Biochemist: The target is a 4Fe-4S ferredoxin-type domain-containing protein, with this sequence: MAEVFCDIMGNELGDGEWYQVTTKSGKFWVPTYVEYVDESKCTGCGLCVKVCVGNCYEMRAVPEREITAVIKGKQKTVTTRKQAVLINPDDCMGDCHCHKICPVDGAAMVCQPKMNCC

The starting design is an 82-residue minibinder: SSLRMRRAARRFLRRALRLARERGREEAIEIVRDGMRRLRRAIRDDDDVEIFAIVMKVMNRIGIFSVGEIYDIDRELWNQLN

How does it sit on the target?

Structural biologist: It has no placement reliable enough to read contacts from. All the structures and binding effects here are computed, with no assay behind them. Each round mutates the working design, the best so far, and only improvements are carried forward.

Biochemist: Round one changes the binder's F52M in helix 3, plus Y71F and L81M in helix 4, none with known contacts. Would this variant outcompete the starting design?

Structural biologist: No, it is predicted to lose. It also lacks a dependable pose, so contacts cannot explain why.

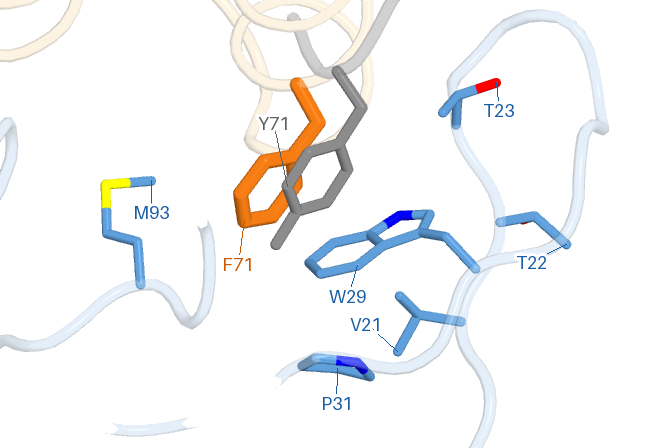
Y71F near target T23, W29 and M93, with the old side chain gray, the new one orange and target residues blue. Each close-up shows one of several predicted models, with close polar atoms joined by dashes; the text follows the consensus of the predictions, so the two can differ.

Biochemist: Round two combines E50Q in helix 3 with E69D and Y71I in helix 4. Tell me whether it gains or loses affinity.

Structural biologist: Neither; predicted affinity is about the same. Removing a charge, shortening an acid and replacing a ring leave the placement uncertain.

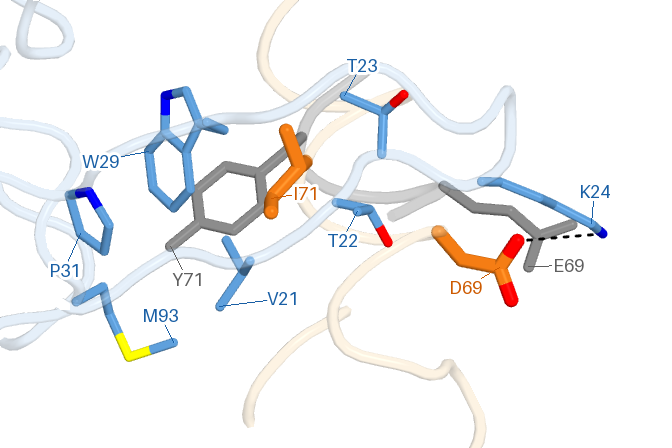
Y71I and E69D with target T23, K24, W29 and M93.

Biochemist: Round three is G68D, in helix 4. In short, what is the expected effect?

Structural biologist: It is expected to diminish binding. Aspartate adds bulk and charge where there was no side chain, but without a trustworthy pose the cause stays open.

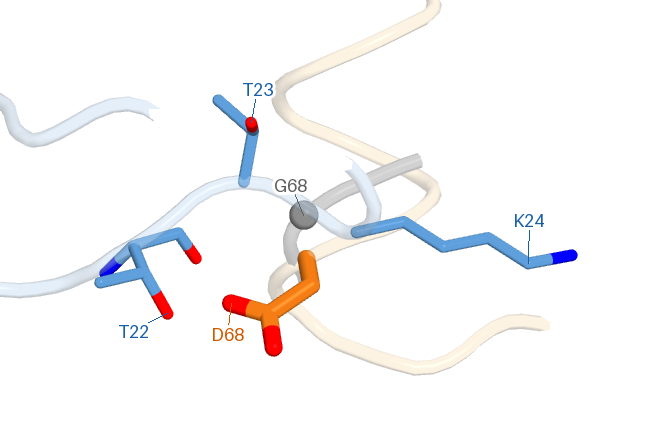
G68D with target T22, T23 and K24.

Biochemist: Round four pairs F52L with D72Q in helix 4. Would they be worth keeping?

Structural biologist: No, predicted binding declines. The binder is still unplaced, and neither mutation can be singled out.

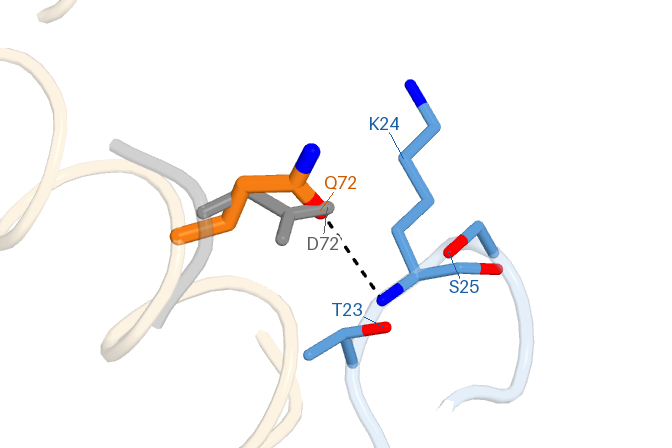
D72Q with target T23, K24 and S25.

Biochemist: Round five brings M59L in helix 3 and Q80L in helix 4. Would it outcompete the starting design?

Structural biologist: Yes, the prediction favors it, and it becomes the working design. A pose now emerges, yet neither leucine touches the target consistently. Leucine suits helices, so the pair may steady the binder's own fold.

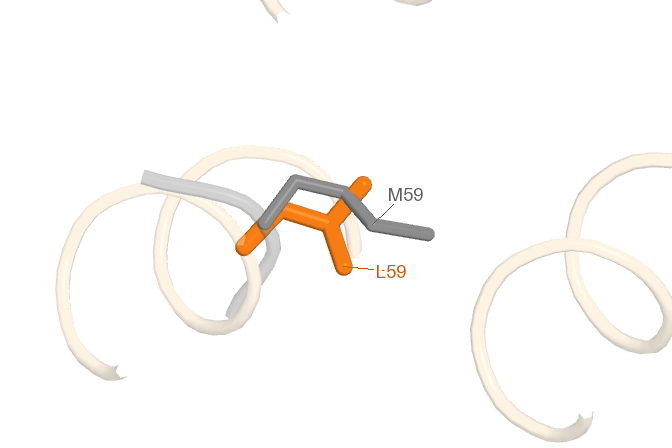
M59L, with no target residue close enough to draw.

Biochemist: Round six is R75F in helix 4, where the arginine rests against target K27. Does affinity rise or fall?

Structural biologist: Predicted affinity rises, and F75 is kept. The ring packs against target T23 and W29. Binder M56 also gains contact with target V53, while binder K57 hydrogen-bonds to target N55 and the C52 backbone. An aromatic ring probably suits this strand surface better than a positive charge beside a lysine.

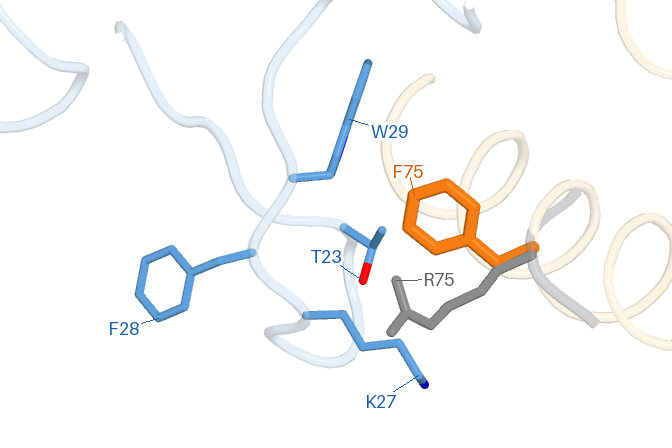
R75F with target T23, K27 and W29.

Biochemist: Round seven tries F52L alone. The phenylalanine now lies against target V51 and H97. What should I expect?

Structural biologist: Essentially no effect on predicted binding, so F52 stays. Leucine only grazes H97. Binder Y71 trades target M93 for D95, and the binder loses its M56 packing and K57's bond to the target C52 backbone. The contacts do not explain why this costs so little.

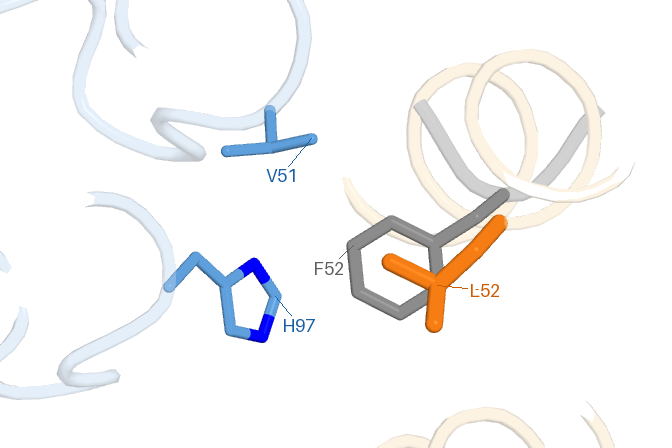
F52L with target V51 and H97.

Biochemist: Round eight puts F52Y at that same spot beside target V51 and H97. Is it worth adopting?

Structural biologist: Not especially; modelled binding barely changes, and F52 remains. Tyrosine preserves both contacts and adds a hydrogen bond to H97, which may only repay the cost of taking its hydroxyl out of water.

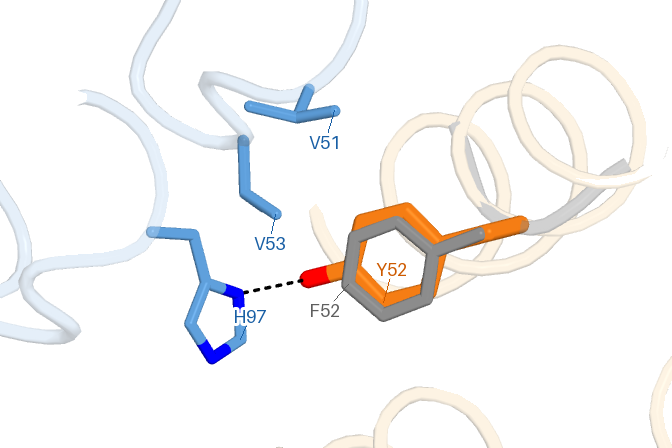
F52Y with target V51, V53 and H97.

Biochemist: Round nine is A53G in helix 3, where the alanine touches target K50. Would it beat the working design?

Structural biologist: Yes, by a wide predicted margin, and it is carried forward. Glycine hardly touches K50, but its neighbors gain. Binder V49 meets target L47, binder K57 packs on target N55, and binder N60 hydrogen-bonds to the target V53 backbone, although K57 loses its bond to C52. Glycine usually destabilizes a helix, but removing the methyl may let this one settle better against the target.

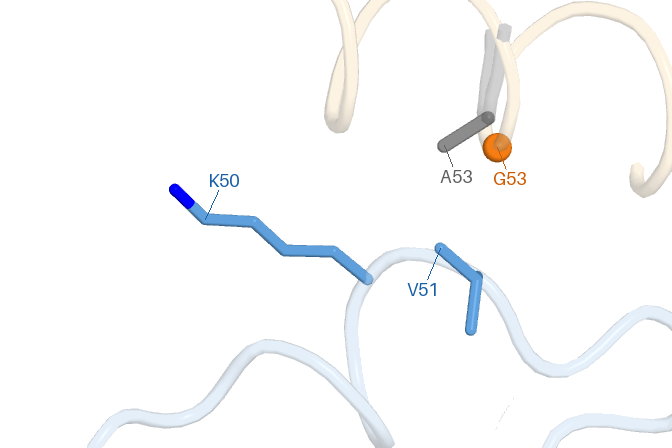
A53G with target K50 and V51.

Biochemist: Round ten combines D74P and L81W in helix 4. D74 packs against and hydrogen-bonds to target H97, while L81 has no lasting contact. Is affinity gained or lost?

Structural biologist: Predicted affinity falls sharply, and the pose becomes unreliable. Proline cannot reproduce that hydrogen bond and tends to break helices, making it the likelier cause, though the bulky tryptophan may contribute.

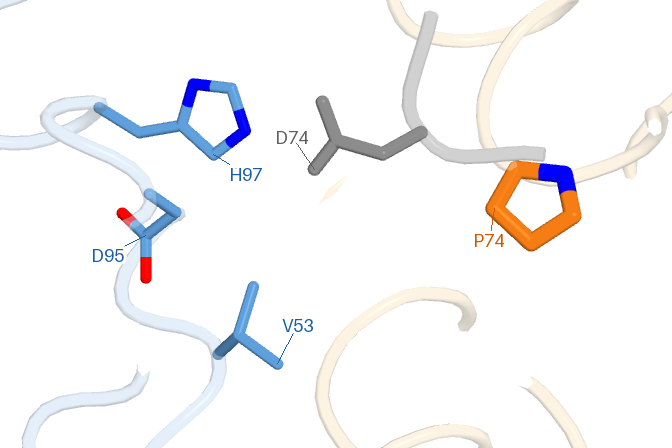
D74P, laid onto the earlier design's pose, with target V53, D95 and H97.

Biochemist: Round eleven joins F52Y with V58T in helix 3. F52 contacts target V51 and H97, and V58 has no regular partner. What is the expected effect?

Structural biologist: Next to none, so neither is kept. Y52 again adds a hydrogen bond to H97, and T58 finds no steady partner. Binder K57 and N60 lose bonds to the target backbone at K50 and V53, perhaps offsetting any gain.

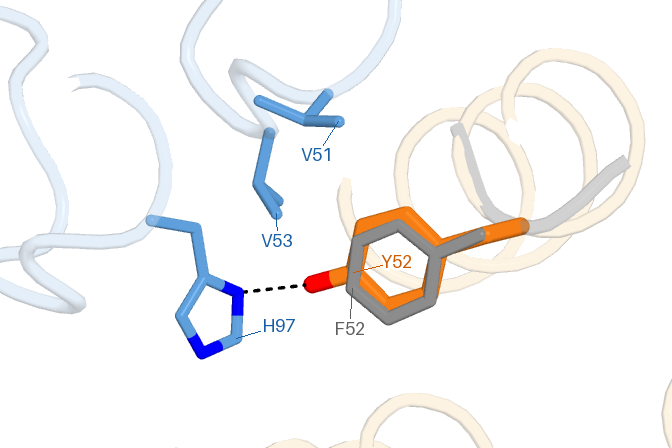
F52Y with target V51, V53 and H97.

Biochemist: Round twelve combines F52Y with I70L and D74N in helix 4. F52 touches target V51 and H97, I70 has no stable contact, and D74 bonds to and packs on H97. Are they worth keeping?

Structural biologist: Yes, predicted binding improves, and all three enter the working design. Y52 packs on target V51 and hydrogen-bonds to H97, L70 reaches target M93, and N74 hydrogen-bonds to target D95 and H97. Binder F75 also picks up H97, while binder K57, N60 and Y71 each lose a bond to the target backbone. Asparagine can donate a hydrogen bond to D95 where aspartate would be repelled, which plausibly helps, but the credit belongs to the set.

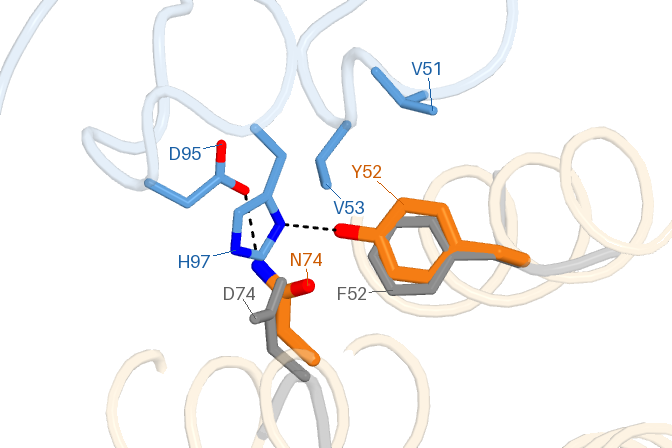
F52Y and D74N with target V51, V53, D95 and H97.

Biochemist: Round thirteen is K57P in helix 3. The lysine packs on target V53 and N55 and hydrogen-bonds to N55 and the target's V49 backbone. Would the variant outcompete the working design?

Structural biologist: No, it is predicted to lose badly. Proline merely brushes target C52, V53 and N55, and binder N74 loses its bond to target H97. New contacts, including a salt bridge from binder E50 to target K50, do not compensate. Proline probably distorts the helix as well as removing a long hydrogen-bond donor.

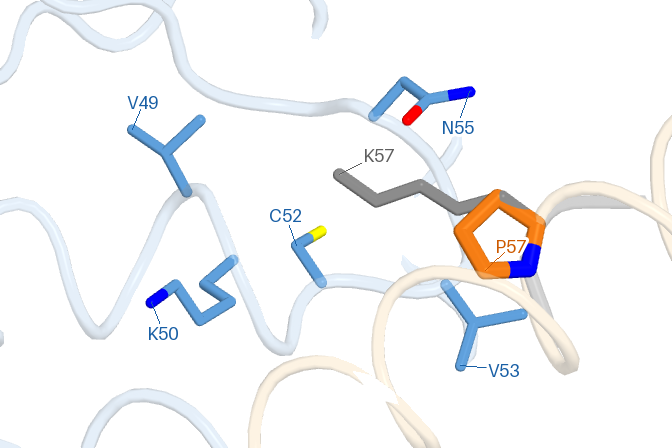
K57P with target V49, K50, C52, V53 and N55.

Biochemist: Round fourteen is K57R, replacing that same lysine beside target V49, V53 and N55. Does it gain or lose affinity?

Structural biologist: Neither; computed affinity is about level, so lysine stays. Arginine packs on target V53 and bonds to the target backbone at V49, K50 and C52, while binder F75 loses target H97. Either long, positive side chain seems able to serve these backbone carbonyls.

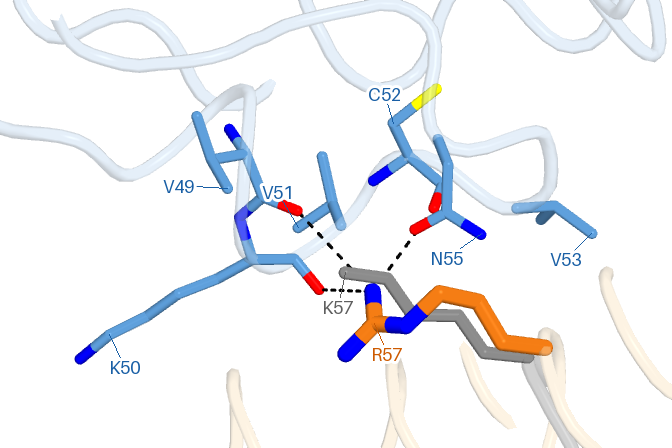
K57R with target V49, K50, C52 and V53.

Biochemist: Round fifteen pairs Y52F with F75P. Y52 touches target V51 and bonds to H97, and F75 packs against target T23, K27, W29 and H97. What is the expected effect?

Structural biologist: Binding is expected to weaken greatly. The binder adopts a different pose, with neither new residue holding a contact. Phenylalanine at 52 was acceptable earlier, so I suspect the proline, which removes a well-packed ring and may kink helix 4.

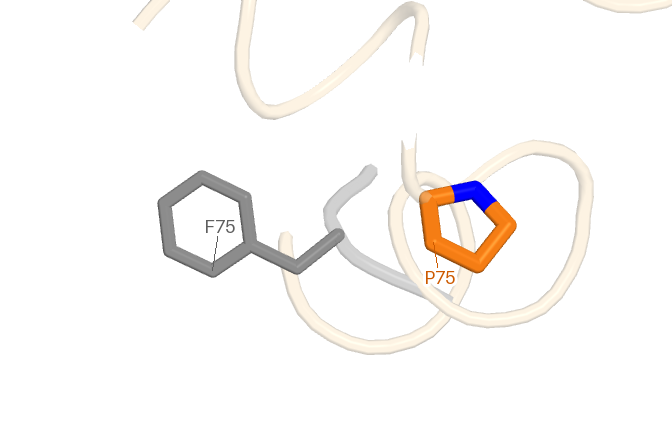
F75P, with the old binder laid onto the variant's pose and no target residue close enough to draw.

Biochemist: Round sixteen combines M56I in helix 3 with E69D and Y71D. M56 packs on target V53, and E69 packs and forms a salt bridge with target K24. Y71 lies against target T23, W29 and M93 and bonds to the M93 backbone. Would these be worth adopting?

Structural biologist: No, predicted binding drops steeply, and no reliable pose remains. Putting a small acid on Y71's largely nonpolar patch looks costly, though shortening E69 or branching residue 56 could also matter.

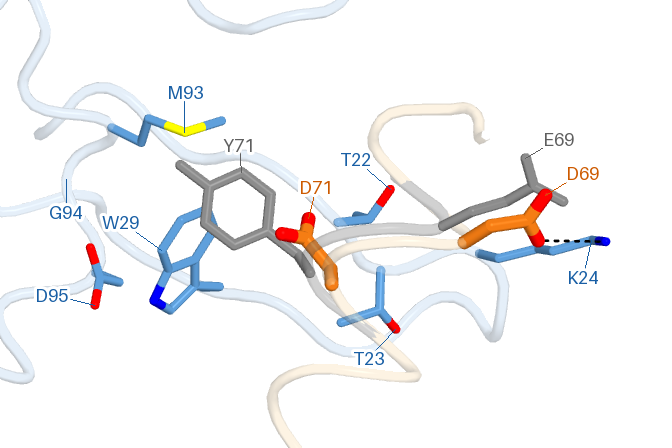
Y71D and E69D with target T23, K24, W29, M93 and D95.

Biochemist: Which design is best overall?

Structural biologist: The one from round twelve, carrying F52Y, A53G, M59L, I70L, D74N, R75F and Q80L. It is predicted to bind far better than the start, with a confidently modelled interface.

Its sequence is: SSLRMRRAARRFLRRALRLARERGREEAIEIVRDGMRRLRRAIRDDDDVEIYGIVMKVLNRIGIFSVGELYDINFELWNLLN

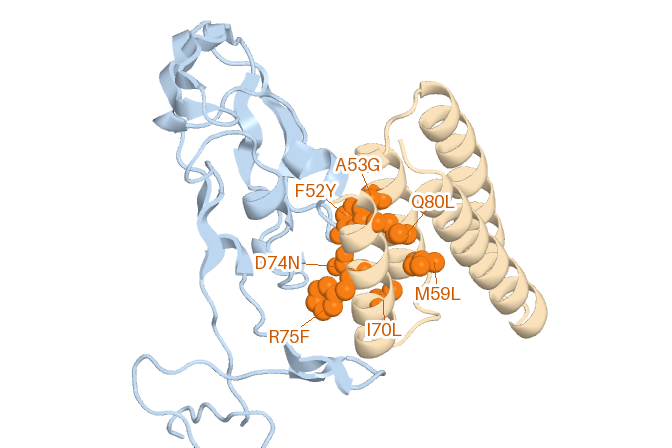
The whole final complex, with the target pale blue, the binder pale orange and side chains that differ from the start as orange spheres.

Biochemist: What does this target want from a binder?

Structural biologist: The predictions favor two intact helices. On helix 4, they favor aromatics at 71 and 75 against target T23 and W29, with L70 and Y71 covering target M93 and W78 against target H97, K100 and I101. Polar residues complete that face: N74 bonds to target D95 and H97, E69 pairs with target K24, and D72 bonds to target T23 and S25. Binder G68 meets K24 backbone to backbone. Of these, only F75 is shown to help on its own.

On helix 3, they favor glycine at 53 beside target K50 and a long, positive hydrogen-bond donor at 57. Binder M56 and N60 pack on target V53, while binder D47 and V49 engage target K50. Position 52 accepts phenylalanine, tyrosine or leucine. Leucines at 59 and 80 appear to help together without steady target contact.

The predictions disfavor proline at 57 and aspartate at 68, the latter judged before any pose emerged. Proline at 74 or 75 and aspartate at 71 also look best avoided, though each appears only alongside other mutations.